Fitting a nanobody to a Sphingomonas PqqD family protein

An exposed strand edge beside a pair of helices poses a mixed chemical problem: a binder has to satisfy backbone hydrogen bonds and cover hydrophobic side chains while accommodating the acids and amides around them. This site on a PqqD family protein from Sphingomonas presented all three demands. Every structure and binding outcome here was computed, not measured.

Target sequence: MPAAMASIRYVRAKELLEAKLGDELVALDVEGGHCFGFNAVAADIWQLLDRPIAFDALHHALTGQYEVDADECRAELRSCLADLEAQGLVRIVSGDG

Starting nanobody: QVQLQESGGGVVGPGGSLRLACAFSGRTLNIAAVAWFRQTPGEERDFVAAIFRFGFITSYGDFVEGRFTITRDNAKNTVNLQMNFLKPEDTADYYCAASDSSRIEDPDYYWGQGTQVTVSS

In silico complex, binder last:
């Protein structure tokens, strides 16, 4: 149950040791002992998450950059964010703005 | 239910390569994650690699050290593990597992039968 009327935003929950591999990203979670691979789309999402950002802003940035169906992009973005949250890489914050 | 079948195991010399495949069938639309684990006799299963529903993100155990690559082919309902620069320490039974959750350490995985990888000196 939501506790507030404020918009929900997403932000990185961890600092990773990152290396670019073309348009993709390889990242090491030293504390967790996992190495992550982000494809080009996930790497772009990860870059946008360095500051709190709302879902609709992420969706707008991706549909402006990639020629994709808006509803398909929304479904894939939701899945990507859920995957990142489950790995402890992204957290949800409340706030105006 | 989801059914999983591993293939591609075998015997290889140190520094060699193998490609494992996991074919999954049944109700596959709910699968959020597919992972590989490995196990040696008398030890717990070690996480090797995972790939998530749309393939945007992959995860690897630290012992992989960039040597393995997990990929997903949704058209063929398969997940592949390319293993390069194999070491004797990589000798194990390799299991494919699927989950409707993105949690890597989810106890409700559907498991395959396993495929043996032997790296002999």
């Amino acid at each position: 149950m939501p506790a507030a009327m404020a918009s929900i935003r997403y932000v990185r929950a961890k600092e990773l040791l990152e290396a670019k591999l073309g348009d993709e990203l390889v990242a090491l979670d030293v504390e967790g002992g996992h190495c992550f691979g982000f494809n080009a789309v996930a790497a772009d999402i990860w870059q946008l998450l360095d500051r709190p950002i709302a879902f609709d802003a992420l969706h707008h940035a991706l549909t402006g950059q990639y020629e994709v169906d808006a509803d398909e992009c929304r479904a894939e973005l939701r899945s990507c964010l859920a995957d990142l949250e489950a790995q402890g890489l992204v957290r949800i914050v409340s706030g105006d703005g | 239910q989801v059914q999983l079948q591993e293939s591609g195991g075998g015997v290889v010399g140190p520094g060699g390569s193998l490609r494992l495949a996991c074919a999954f069938s049944g109700r596959t639309l709910n699968i959020a994650a597919v992972a590989w684990f490995r196990q040696t006799p008398g030890e717990e299963r070690d996480f090797v690699a995972a790939i998530f529903r749309f393939g945007f993100i992959t995860s690897y155990g630290d012992f992989v050290e960039g040597r393995f690559t997990i990929t997903r082919d949704n058209a063929k309902n398969t997940v592949n593990l390319q293993m390069n620069f194999l070491k004797p320490e990589d000798t194990a039974d390799y299991y494919c597992a699927a989950s409707d959750s993105s949690r890597i350490e989810d106890p409700d995985y559907y498991w395959g039968q396993g495929t043996q990888v032997t790296v002999s000196s």

In the starting model, the backbones of binder Phe56, Thr58, Tyr60 and Asp62 hydrogen-bonded to those of target Asn39, Gly37, Cys35 and Gly33, respectively. CDR2 side chains reached the target helix carrying Glu76, Asp83 and Gln87, and CDR3 met the latter two. Each step modified the best design so far, the parent sequence, which changed only when a variant improved on it.

Swapping in Phe56→Leu was predicted to make the nanobody a much stronger binder. This CDR2 residue kept its backbone bond to target Asn39 and its packing against Asn39 and Cys80, but gave up Val41 and Glu76, while binder Phe54 picked up target Ala75. A smaller, nonaromatic hydrophobe may have settled more easily between the helices. Leu56 was carried forward.

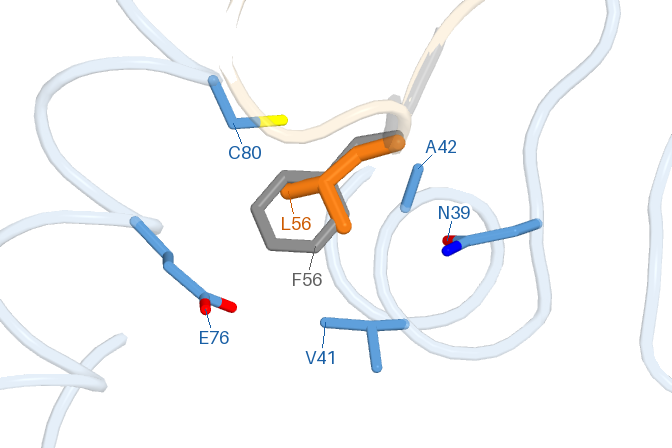
Phe56→Leu near target Asn39, Val41, Glu76 and Cys80, with the old side chain gray, the new one orange and target residues blue. Throughout, dashed lines are the polar contacts of just the one model drawn; the text goes by what most predictions agree on, which may be fewer bonds.

Phe54→Ile with Ile104→Val was flagged for a large predicted loss of affinity. In CDR2, Phe54 had rested on target Ala75, Glu76 and Ser79; in CDR3, Ile104 had leaned on target Gln87. The variant could not be placed reliably. Both substitutions trimmed side chains lying against the same helix, plausibly costing packing surface, but their effects could not be separated.

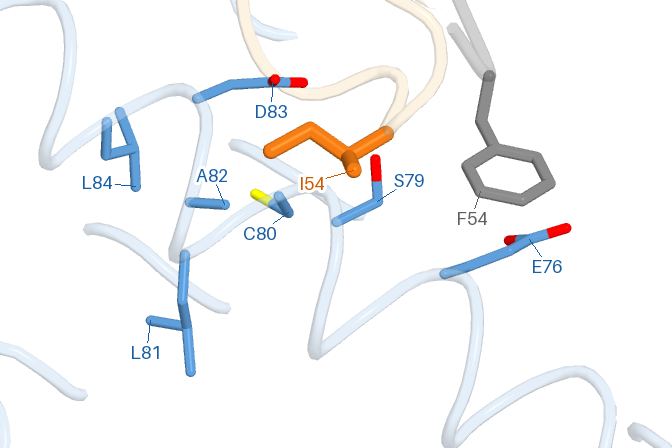
Phe54→Ile laid onto the parent pose, beside target Glu76, Ser79 and Cys80.

Per the model, Phe52→Asn with Gly55→Ser probably impaired recognition severely. Within CDR2, Phe52 had covered target Asp83 and Gln87, whereas Gly55 only grazed target Asn39. No dependable complex emerged. Replacing a broad ring with a short amide seemed the likelier cause, although serine might also have constrained the loop.

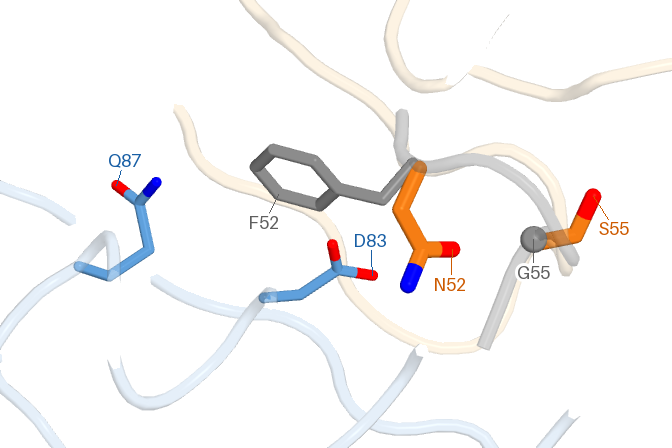
Phe52→Asn and Gly55→Ser superimposed on the parent pose, with target Asp83 and Gln87.

The variant carrying Leu56→Asn and Arg103→Leu was dropped, its computed binding far worse. Leu56 had packed against target Asn39 and Cys80, while Arg103 in CDR3 scarcely reached target Ala86 and Gln87. The new contacts were uncertain, but asparagine is close to leucine in size and costly to strip of water, so polarity at position 56 was a reasonable suspect.

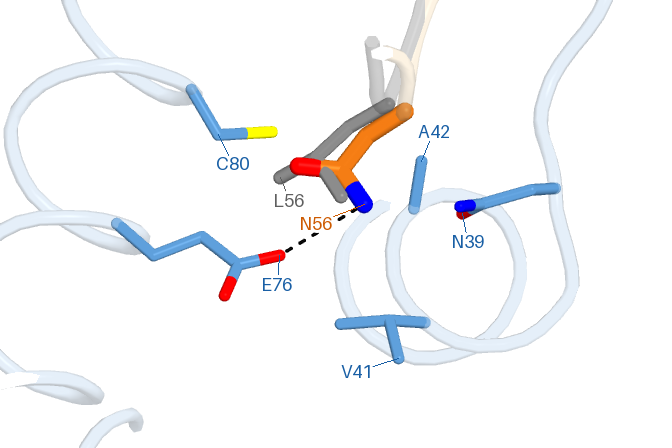
Leu56→Asn among target Asn39, Val41, Ala42 and Cys80.

With Gly55→Thr and Ser102→Leu, modelled engagement fell far below that of the parent sequence. Ser102 in CDR3 had packed against and hydrogen-bonded to target Asp83, with a backbone bond to target Gln87. Leucine has no hydroxyl to offer the acid, and threonine put a branched side chain where Gly55 had merely brushed target Asn39. Without a trustworthy pose, either could have been responsible.

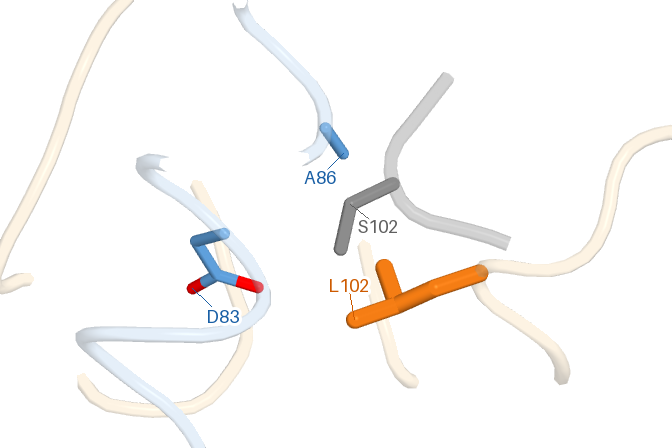
Ser102→Leu beside target Asp83 and Ala86.

Introducing Ile57→Leu and Ser59→Lys in CDR2 left a stronger predicted binder. Ile57 had contacted target Phe38, Cys80 and Leu84; leucine kept Phe38 and Leu84 and traded Cys80 for Phe36 and Asp83. Ser59 had hydrogen-bonded to target His34 and touched Phe36, whereas lysine lay along both and reached Gln87 with packing and a hydrogen bond. Its long hydrocarbon stem and charged tip seemed suited to aromatic rings bordered by an amide. Elsewhere, binder Leu56 gained target Glu76, and binder Ile104 loosened from target Gln87. Both substitutions entered the parent sequence, sharing the credit.

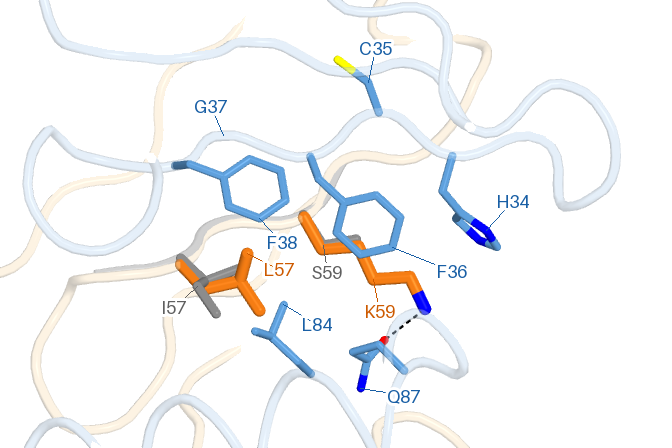
Ile57→Leu and Ser59→Lys against target His34, Phe36, Phe38, Leu84 and Gln87.

The model flagged Phe52→Glu with Ser102→Asn as a possible large affinity loss. Both original residues had engaged target Asp83 and Gln87, and the variant found no convincing pose. Glutamate would have replaced ring packing with a negative charge beside Asp83, suggesting repulsion, though the asparagine could have contributed.

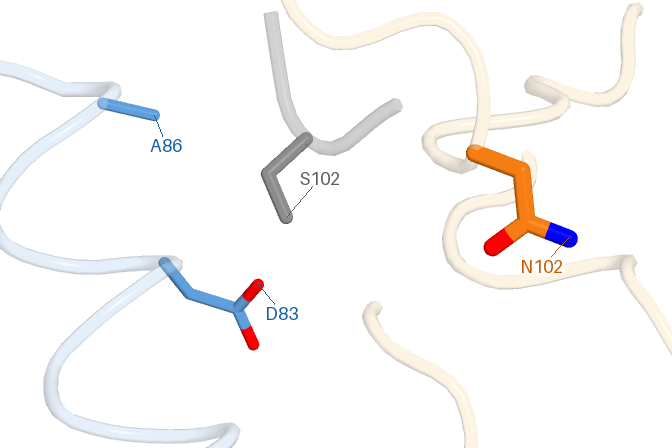
Ser102→Asn laid onto the parent pose, near target Asp83 and Ala86.

According to the model, Leu56→Ser with Ile104→Gly probably weakened recognition greatly. Leu56 had by then been nestled among target Asn39, Val41, Glu76 and Cys80, while Ile104 made only glancing contact with target Gln87. The binding geometry became uncertain. Serine presumably left the hydrophobic space underfilled, and glycine may have made CDR3 more flexible.

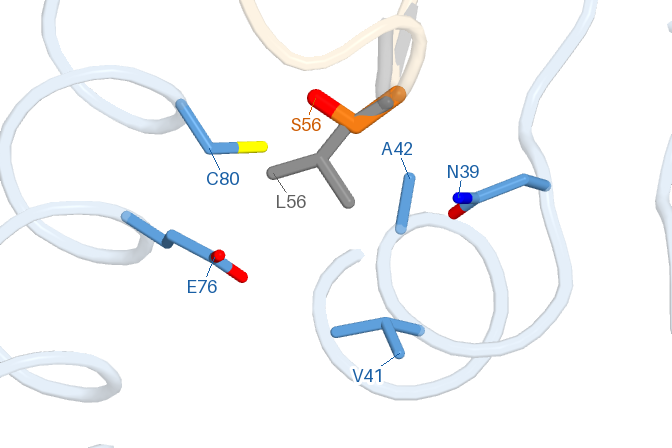
Leu56→Ser superimposed on the parent pose, among target Asn39, Val41, Glu76 and Cys80.

The Ser102→Arg variant brought no real gain or loss in predicted binding. Arginine replaced serine's hydrogen bond to target Asp83 with a salt bridge, kept the backbone bond to Gln87, and added packing on Ala82 and Ala86. Binder Lys59, however, stopped packing against target Gln87. That loss, or the cost of ordering and desolvating a long charged side chain, may have offset the new contacts. Ser102 stayed.

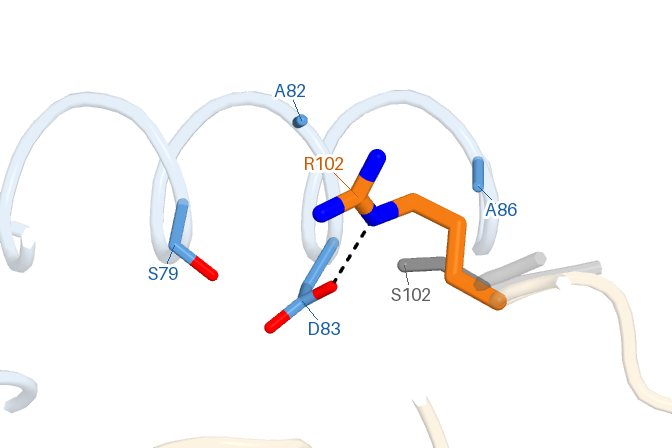
Ser102→Arg alongside target Ser79, Ala82, Asp83 and Ala86.

The computed effect of Phe52→His with Ser102→Arg was a sharp reduction in target engagement. Phe52 and Ser102 had both met target Asp83 and Gln87, but their replacements could not be located with confidence. Because Arg102 alone had been neutral, this step pointed to histidine, whose smaller, more polar ring was probably a poor cover for that part of the helix.

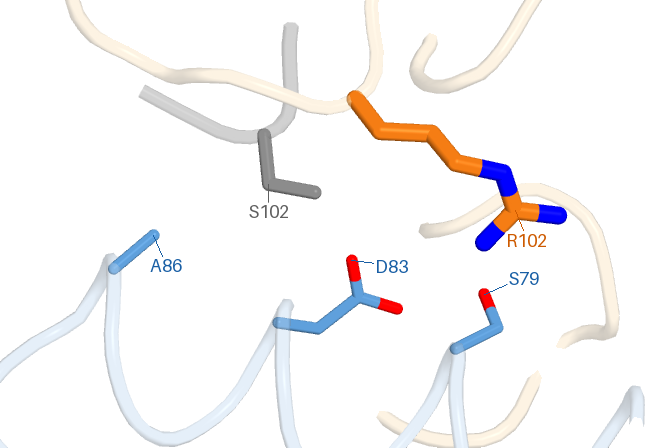
Ser102→Arg laid onto the parent pose, with target Ser79, Asp83 and Ala86.

Swapping in Gly55→Ala and Thr58→Ser left a binder predicted to be about equally good. Alanine skimmed target Asn39 as glycine had, and serine preserved threonine's hydrogen bonds to the backbone of target Gly37, although binder Lys59 again lost its packing on target Gln87. Position 58 in CDR2 apparently relied on its backbone and hydroxyl more than its methyl group. Neither substitution was retained.

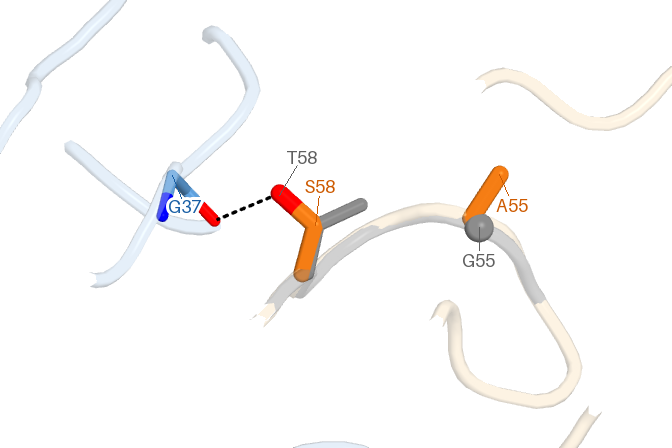
Thr58→Ser and Gly55→Ala, shown with target Gly37.

Phe52→Trp with Leu56→Met was flagged for a predicted gain in affinity. Tryptophan covered the same target residues as phenylalanine, Asp83 and Gln87, with a broader ring. Methionine kept the backbone bond to target Asn39 and the packing on Asn39, Val41 and Cys80, exchanging Glu76 for Ala42, perhaps because an unbranched chain threaded between the helices more readily. Target Gln87 lost its packing with binder Lys59 and its bond to the backbone of binder Ser102. Both substitutions were carried forward, with neither tested alone.

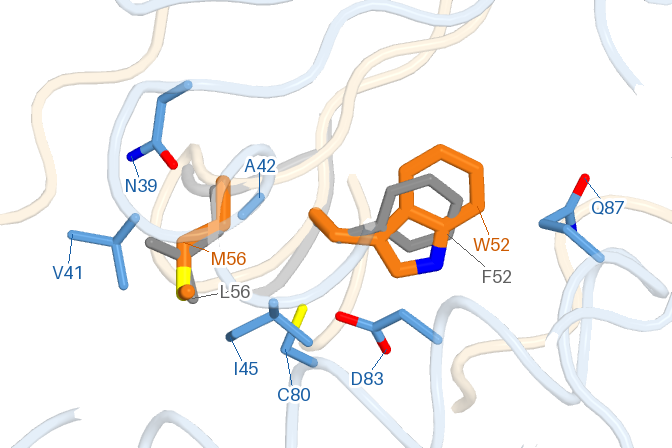
Leu56→Met and Phe52→Trp among target Asn39, Val41, Ala42, Cys80, Asp83 and Gln87.

Per the model, Arg53→Gly probably did severe harm to recognition. This CDR2 arginine had hardly touched target Ser79, and glycine hardly touched target Asp83, so their own contacts explained little. Neighbouring binder Phe54, however, lost its packing on target Glu76 and Ser79. Arg53 may have supported the loop shape that presented that ring.

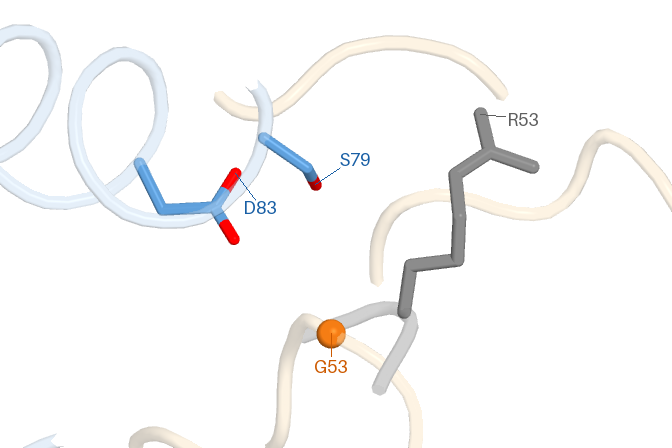
Arg53→Gly near target Ser79 and Asp83.

The variant with Phe54→Tyr and Gly55→Phe was discarded, being predicted to bind far worse. Phe54 had lain against target Glu76 and Ser79, with Gly55 at the fringe of target Asn39, and no reliable arrangement replaced theirs. A bulky ring at position 55 may have crowded or distorted the loop, but tyrosine's added hydroxyl could not be ruled out.

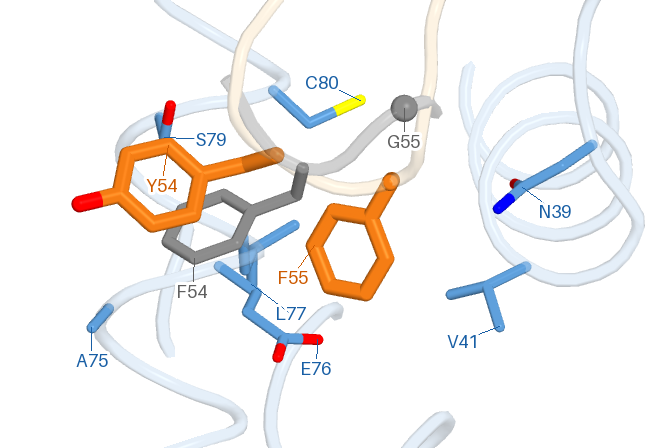
Gly55→Phe and Phe54→Tyr superimposed on the parent pose, near target Asn39, Val41, Glu76 and Ser79.

With Phe54→Asn, modelled engagement was greatly reduced relative to the parent sequence. Packing against target Glu76 and Ser79 dwindled to a faint contact with Glu76, and the nanobody shifted on the target. Although those residues are polar, they apparently offered a surface for a ring to lie on, which a small amide could not cover.

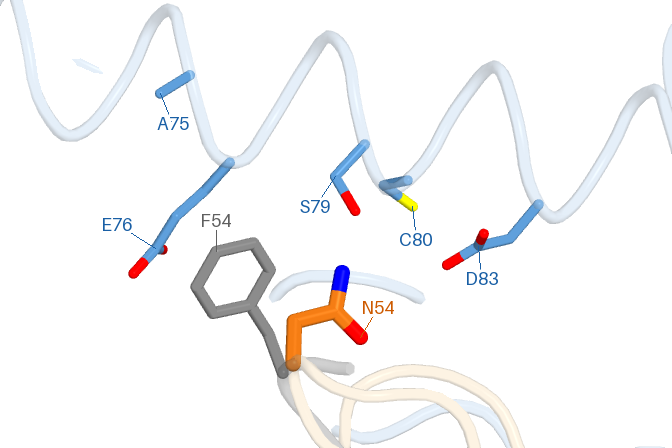
Phe54→Asn beside target Ala75, Glu76 and Ser79.

Introducing Leu57→Thr left a much weaker predicted binder. Leucine had bridged target Phe36 and Phe38 on the strand and Asp83 and Leu84 on the helix; with threonine, the model could not settle on a complex. A shorter, hydroxyl-bearing side chain probably failed to fill this largely hydrophobic patch, which had accommodated both isoleucine and leucine. Leu57 stayed.

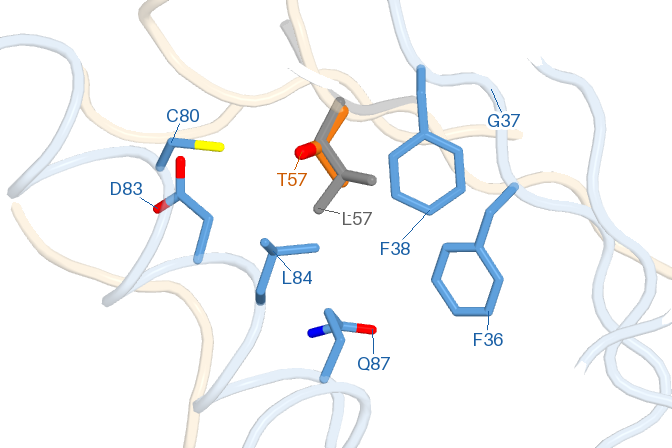
Leu57→Thr laid onto the parent pose, among target Phe36, Phe38, Asp83 and Leu84.

The best design overall carried Phe52→Trp, Phe56→Met, Ile57→Leu and Ser59→Lys, all in CDR2. Its interface was modelled with confidence, and its predicted binding was far better than that of the starting nanobody.

Final sequence: QVQLQESGGGVVGPGGSLRLACAFSGRTLNIAAVAWFRQTPGEERDFVAAIWRFGMLTKYGDFVEGRFTITRDNAKNTVNLQMNFLKPEDTADYYCAASDSSRIEDPDYYWGQGTQVTVSS

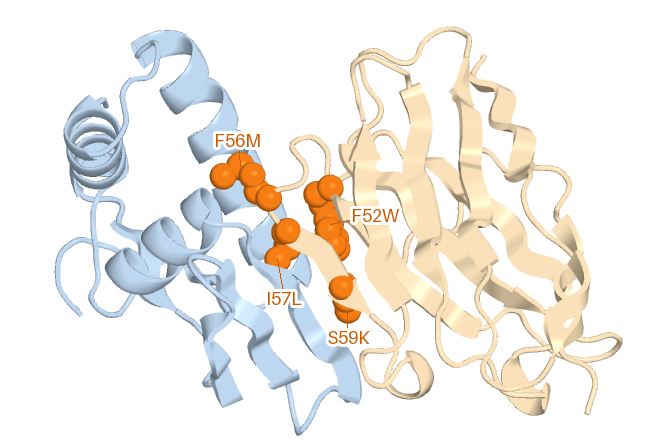
The whole final complex, with the target pale blue, the binder pale orange and side chains that differ from the start as orange spheres.

Taken together, the predictions favored a binder that paired its backbone at positions 56, 58, 60 and 62 with the target's strand edge and packed hydrophobic side chains beside it. They favored leucine or methionine at binder position 56 near target Cys80, and leucine at 57 against target Phe36, Phe38 and Leu84, accompanied by lysine at 59 reaching target Gln87. Along the helix, they favored phenylalanine or tryptophan at binder position 52 and phenylalanine at 54, with Arg53 retained between them. Threonine or serine served at binder position 58, and serine or arginine at 102 as a partner for target Asp83.

The clearest things for a binder to avoid were glycine at 53, asparagine at 54, threonine at 57 and histidine at 52. Paired substitutions also argued, less directly, against asparagine or glutamate at 52, small polar residues at 56 and residues larger than alanine at 55. Even over the polar parts of this site, the predictions tended to favor well-fitted nonpolar side chains in CDR2, and extra contacts alone did not ensure a gain.